Interviewer: The target is the flagellar secretion chaperone FliS from Alicyclobacillaceae.

Target sequence: MKGIQAYQQSSVQTSPSKLLLMLFDGFIRFCKQGQLMMKENRLDQANHWIVKAQNILVELMTTLNRKVAPELCENLYALYDFMYRHLVEANIKKDPSMIDDVIKLGTELRDTFQQASIQVAKEKSNK

Starting nanobody sequence: EVQLVESGGGLVQAGGSLRLSCVASGISIKNNVLAWYRQPPGNERDWVATIVLSNTLYADSVKGRFTVSRDNAKNTLYLQMNSLEPEDTATYYCWDHKNRIWGQGTLVTVSS

Predicted complex (target, then binder):
Amino acid sequence: MKGIQAYQQSSVQTSPSKLLLMLFDGFIRFCKQGQLMMKENRLDQANHWIVKAQNILVELMTTLNRKVAPELCENLYALYDFMYRHLVEANIKKDPSMIDDVIKLGTELRDTFQQASIQVAKEKSNK
Amino acid sequence: EVQLVESGGGLVQAGGSLRLSCVASGISIKNNVLAWYRQPPGNERDWVATIVLSNTLYADSVKGRFTVSRDNAKNTLYLQMNSLEPEDTATYYCWDHKNRIWGQGTLVTVSS
């Protein structure tokens, strides 16, 4: 993933910054709930939470702004697609460690976009 | 003309090591999400390892034994396999998420 400056200079996601951060937070929370349900052998509930997390990934993929930084958008699409497929496999195998991988990546993404959002807010308030 | 070609498979005794290569042509693999999968005889294709962003991710069954790496100058993805076990016997494939292409595979047989 390119640095924070690339995200600040390109609106690669069309969602407003607050909504985008809420999507990442929700994604991470749904992954954690699915993982917990797996560890408790509540497999119908695990599937429910994993599907909700996957719906957020679909939203992220469909809101990529390909007119701005098309190579970055293709790389983000591939990353979201990997996370989606990884969740499919985790759900089939009932493997909570594969959900840890997705949580790590989702957290990294949220932190990156959060830093970009903070920097943009500071620039606007200084005007 | 875009393709991925795996090599380095073969027969090895349990406890041994092999290094697999996946050479890309027609595309650059720099910054791509790249993965190794394996298909044991008569079974489905299973995920092994992925290199993504600054991360390397591994299936639990191979953690500590396998290492994925990338050499951008050679446009090549590697899988170093140590402490091989008979259950590691499979055809190993590389996968590029960005271009959605598979290699043709390389067979690894681990004898007990």

Designer: All structures and binding effects here are computed predictions, not laboratory measurements.

Interviewer: Numbering each chain sequentially, what does N55Y in the binder's CDR2 do to predicted affinity?

Designer: It reduces it sharply. In the parent, our best design so far, Asn55 hydrogen-bonds to the target's Lys104 and Glu108. The mutant has no reliable placement, perhaps because a bulky ring cannot fit this polar spot.

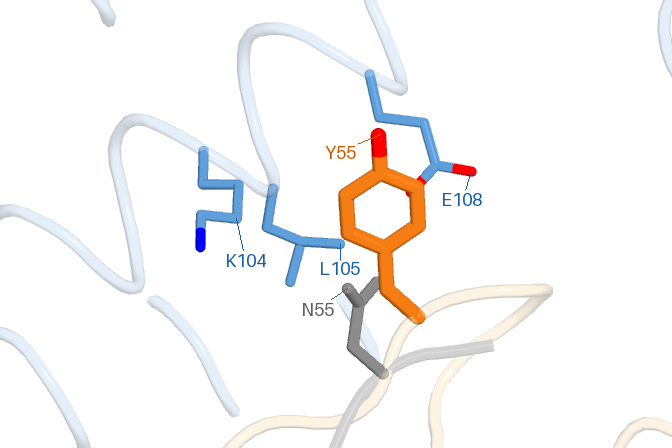
N55Y beside target Lys104, Leu105 and Glu108, with the old side chain gray, the new one orange and target residues blue. These views use one predicted model apiece and draw its polar contacts as dashes; a bond that most other predictions lack is treated as absent in the text.

Interviewer: Good or bad for predicted binding: H97R, in CDR3?

Designer: Very bad. His97 hydrogen-bonds to the target's Asp81 and rests against its Phe82, whereas the mutant finds no dependable pose. Arginine could pair with aspartate, but may be too long here and repelled by the target's Arg85.

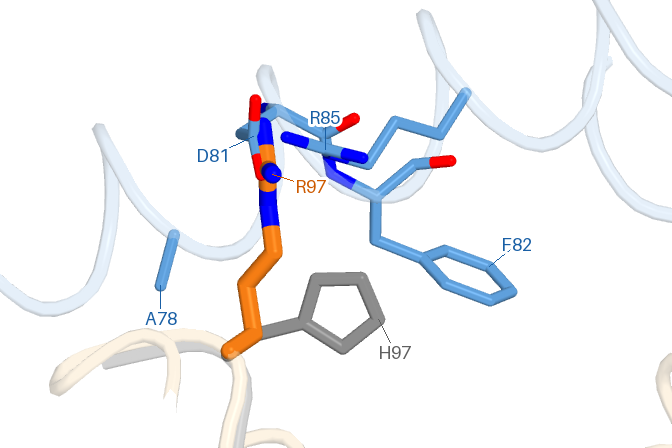
H97R laid onto the parent's pose, near target Asp81, Phe82 and Arg85.

Interviewer: Does T50L with H97V retain, exceed or fall short of the parent's predicted binding?

Designer: It falls far short. Both original residues touch the target's Phe82, yet greasier replacements leave the docking uncertain. Valine cannot hydrogen-bond to the target's Asp81, though leucine in CDR2 may also contribute.

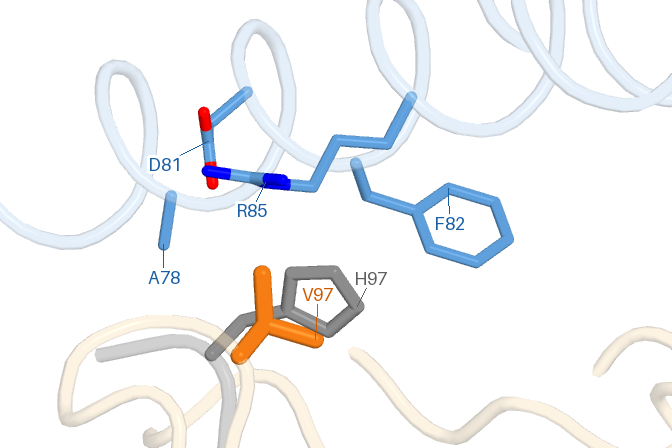
H97V near target Ala78, Asp81 and Phe82.

Interviewer: True or false: with V52D, L53D, L57I and K98D, predicted binding drops below the parent's.

Designer: True, far below, with no trustworthy pose. Val52 and Leu53 cover the target's Leu105 and Leu79, Leu57 meets its Phe82, and Lys98 hydrogen-bonds to its Asn75. Three new carboxylates probably suit this greasy, acid-rimmed surface poorly.

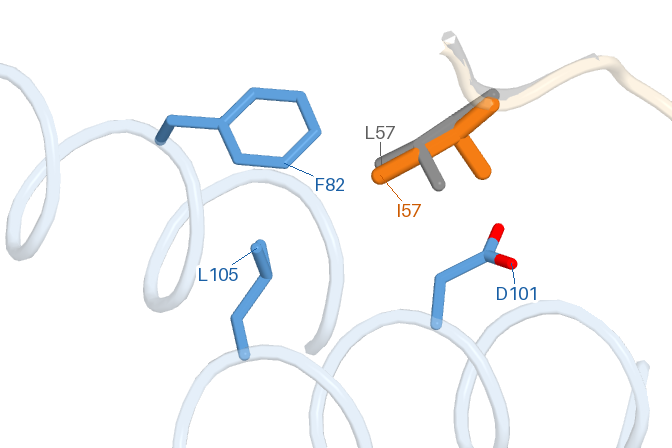
L57I laid onto the parent's pose, near target Phe82, Asp101 and Leu105.

Interviewer: Do N31S, L53K, S54R and L57I make a weaker predicted binder?

Designer: Yes, weaker, and its placement is uncertain. The binder's Asn31 and Ser54 only graze the target, so disturbing the hydrophobic contacts of Leu53 and Leu57 is a plausible cause, though nothing isolates it.

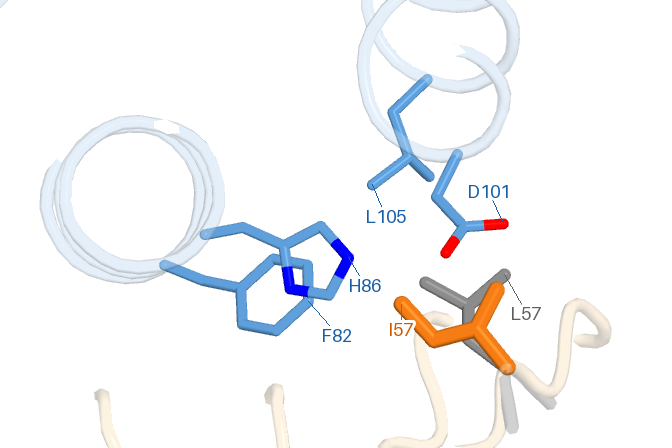
L57I near target Phe82, Asp101 and Leu105.

Interviewer: What do T50R, H97P, K98R and R100N do to predicted affinity?

Designer: They reduce it greatly, and no clear pose emerges. The parent's His97 hydrogen bond and Arg100 salt bridge both engage the target's Asp81. Proline and asparagine cannot reproduce that pair, and Arg50 may crowd the target's Phe82.

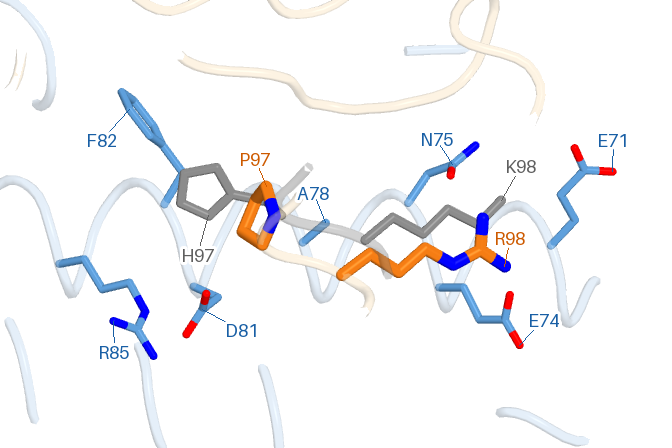
K98R and H97P laid onto the parent's pose, near target Asn75, Asp81 and Phe82.

Interviewer: Good or bad in the prediction: S54W with H97R?

Designer: Very bad, with the docking unresolved. Ser54 only brushes the target's Glu108. Since H97R alone already costs a great deal, this says little about tryptophan.

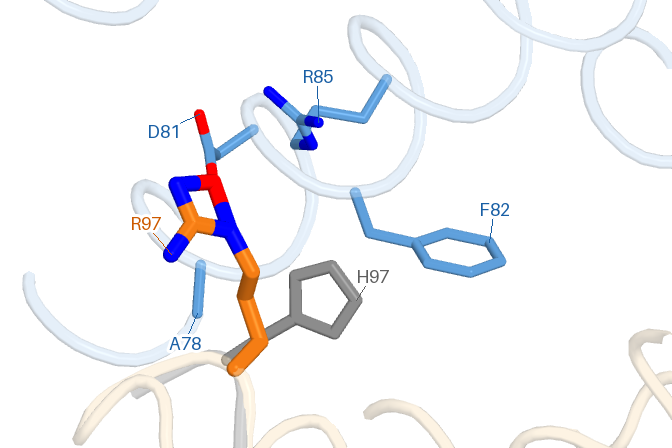
H97R near target Asp81, Phe82 and Arg85.

Interviewer: How does predicted binding with T50G, V52Y, H97L and R100Q compare with the parent's?

Designer: It falls far short, with no credible pose. Glycine removes a side chain touching the target's Phe82, tyrosine adds bulk by its Leu105, and its Asp81 loses both original partners. Any of these could matter.

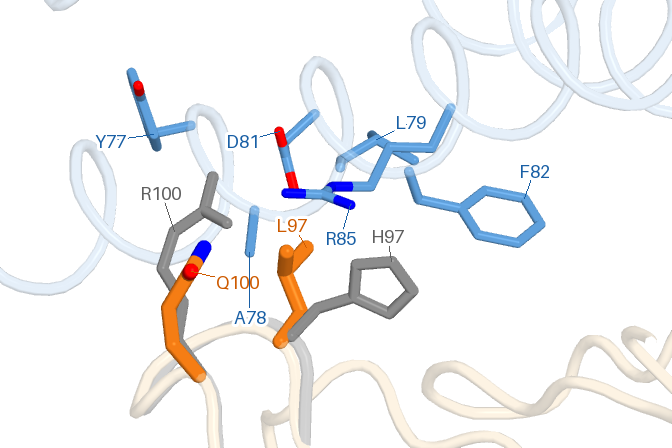
H97L and R100Q laid onto the parent's pose, near target Asp81, Phe82 and Arg85.

Interviewer: True or false: L53S, S54I, K98R and R100Y lower predicted binding.

Designer: True, and the pose becomes doubtful. Serine offers little to replace Leu53 against the target's Leu79, and tyrosine cannot form Arg100's salt bridge to its Asp81. The four effects cannot be separated.

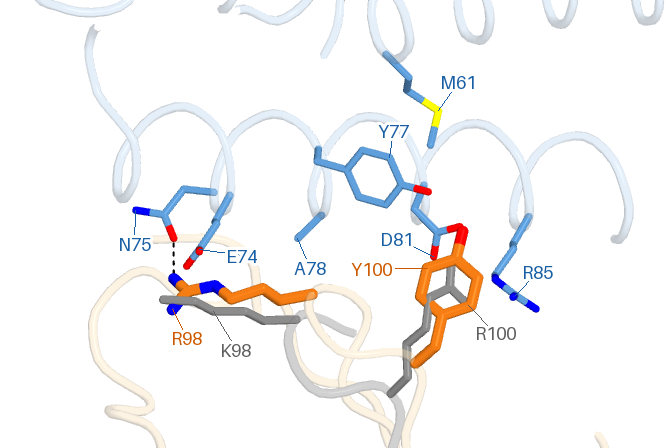
R100Y and K98R near target Asn75, Asp81 and Arg85.

Interviewer: Does N31G, in CDR1, make a weaker predicted binder?

Designer: No, a stronger one, and it becomes the parent. Asn31 skims the target's Asn75, while glycine makes no lasting contact. The binder's Leu53 now reaches target Glu108 and its Lys98 leans on Asn75, though its Val33 leaves target Ala78. Glycine may let the loop settle differently.

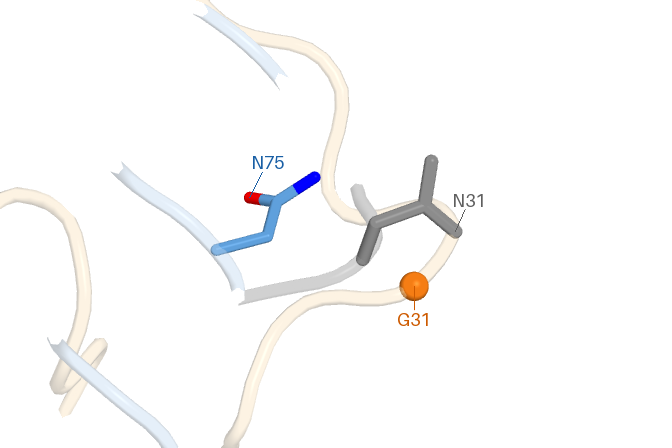
N31G near target Asn75.

Interviewer: What do V52A and N55S, in CDR2, do to predicted affinity?

Designer: They raise it greatly, and both carry forward. Ala52 still touches the target's Leu105. Ser55 gives up that leucine but keeps the contact with target Lys104 and the hydrogen bond to Glu108. The binder's Leu57 and Lys98 gain target Leu105 and Ala78 respectively, while its Trp47 loses target Met98. Smaller side chains may allow closer seating, but neither earns the credit alone.

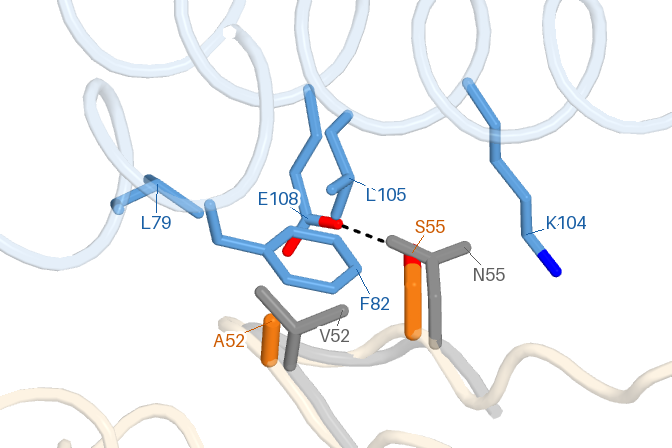
N55S and V52A near target Lys104, Leu105 and Glu108.

Interviewer: Good or bad for predicted binding: G31S, N32F, A52L and S55T?

Designer: Very bad, leaving no convincing pose. All four add bulk, two near the target's Asn75 and two by its Leu105 and Glu108. Crowding is a reasonable guess.

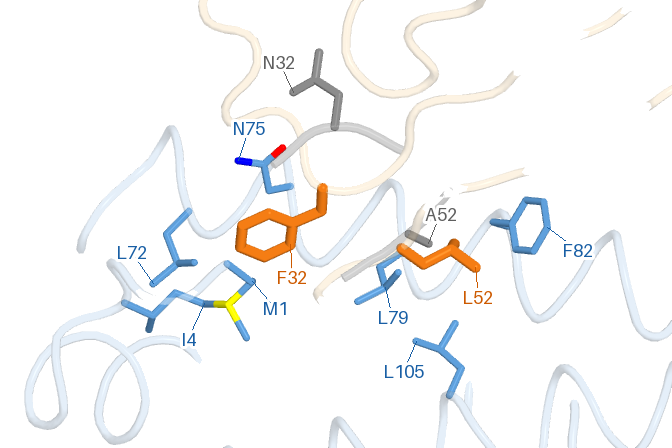
N32F and A52L near target Asn75, Leu79 and Leu105.

Interviewer: Does V33L, in CDR1, retain, exceed or fall short of the parent's predicted binding?

Designer: It roughly retains it, so the parent stays. Leucine, like valine, lies against the target's Leu79 and Phe82. The binder loses Ala52's contact with target Leu105 and hydrogen bonds to target Asn75 and the Phe82 backbone, so the extra size may simply shift the fit.

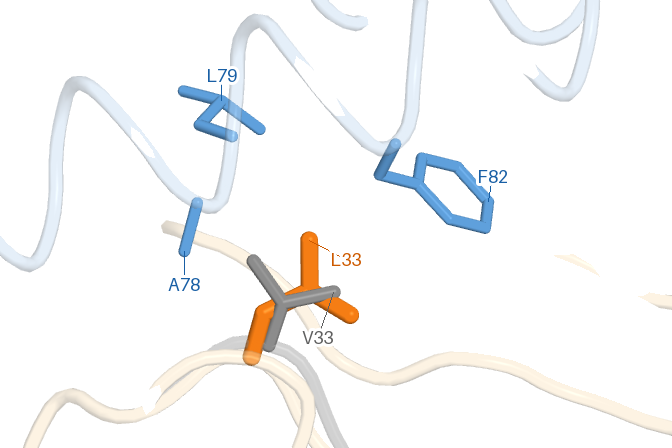
V33L near target Ala78, Leu79 and Phe82.

Interviewer: True or false: K30S, in CDR1, lowers predicted binding.

Designer: False, it is about equal, and the parent stays. Lysine and serine alike scarcely reach the target's Asn75, so this charge seems dispensable.

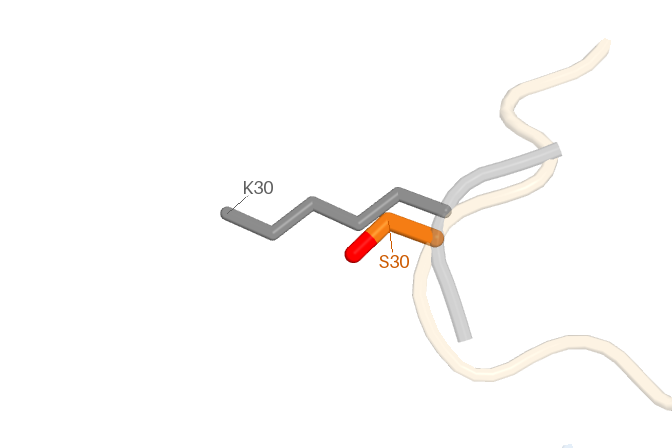
K30S, with no target residue close enough to draw.

Interviewer: Do T56E and H97Q make a weaker predicted binder?

Designer: No, it is essentially unchanged, and neither is adopted here. Binder position 56 stays at the fringe of the target's Lys104. Gln97 drops histidine's bond to the target's Phe82 backbone, but still touches Ala78 and Phe82 and hydrogen-bonds to Asp81. A neutral donor of similar reach apparently suffices.

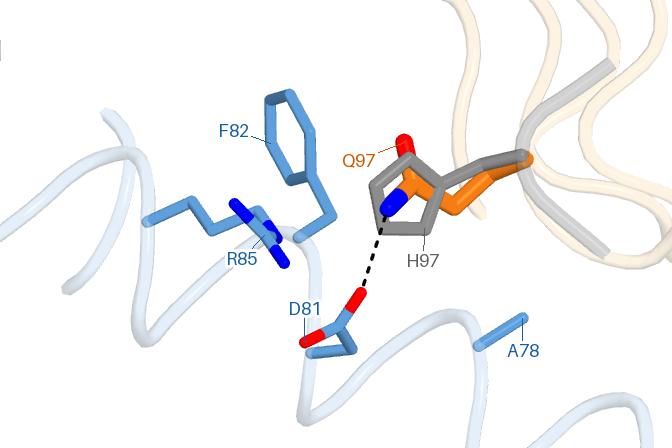
H97Q near target Ala78, Asp81 and Phe82.

Interviewer: What do K30S, N32L, H97Q and N99R do to predicted affinity?

Designer: They raise it, giving a new parent. Gln97 keeps the bond to target Asp81, Ser30 and Leu32 remain peripheral, and Arg99 has no stable contact. The binder's Lys98 trades packing against target Asn75 for a salt bridge with Glu74. That may help, but the substituted residues' own contacts don't explain the gain.

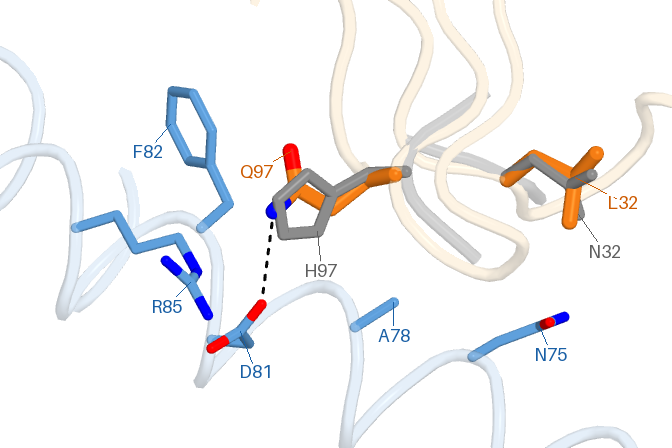
H97Q and N32L near target Asn75, Asp81 and Phe82.

Interviewer: Good or bad for predicted binding: Q97L with K98I?

Designer: Very bad, and the placement becomes unreliable. These hydrocarbon side chains cannot make Gln97's hydrogen bond to target Asp81, or Lys98's links to target Glu74 and Asn75. This patch probably needs polar partners.

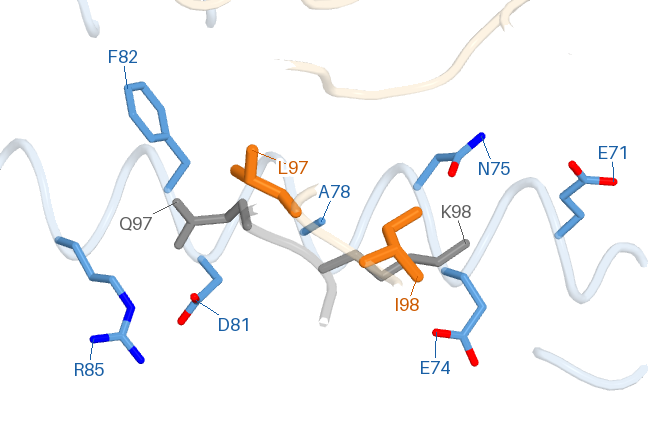
K98I and Q97L near target Glu74, Asn75 and Asp81.

Interviewer: Which design is best overall?

Designer: The one carrying K30S, N31G, N32L, V52A, N55S, H97Q and N99R. It is predicted to bind far better than the start, with a confidently modelled interface.

Final sequence: EVQLVESGGGLVQAGGSLRLSCVASGISISGLVLAWYRQPPGNERDWVATIALSSTLYADSVKGRFTVSRDNAKNTLYLQMNSLEPEDTATYYCWDQKRRIWGQGTLVTVSS

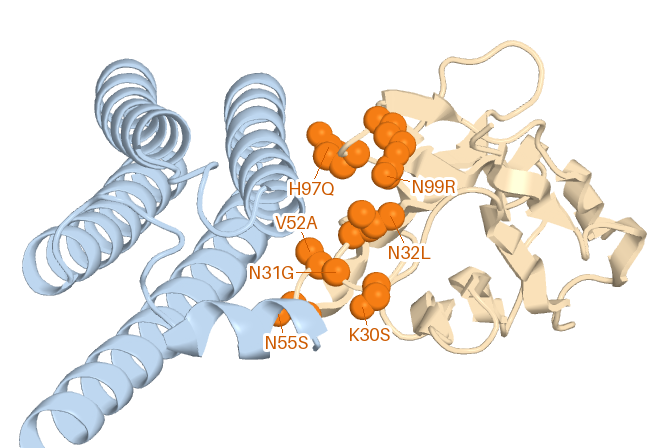
The final complex, with the target pale blue, the binder pale orange and substituted side chains as orange spheres.

Interviewer: What does this target want from a binder?

Designer: The predictions favor covering the target's Leu79, Phe82 and Leu105 with modest, largely nonpolar side chains: the binder's Val33, Thr50, Ala52, Leu53 and Leu57. Framework Trp47 and Asp60 meet the target's His86 and Ser97.

Around that core, they favor polar partners for the target's acids. Serines at binder positions 54 and 55 hydrogen-bond to Glu108, glutamine or histidine at 97 and arginine at 100 engage Asp81, and lysine at 98 reaches Glu74 and Asn75. Glycine is preferred to asparagine at binder position 31.

They disfavor tyrosine at 55 and arginine at 97. On weaker evidence from combined substitutions, they also argue against bulk at 50 or 52, charge at 52 or 53, and purely hydrophobic side chains at 97 and 98.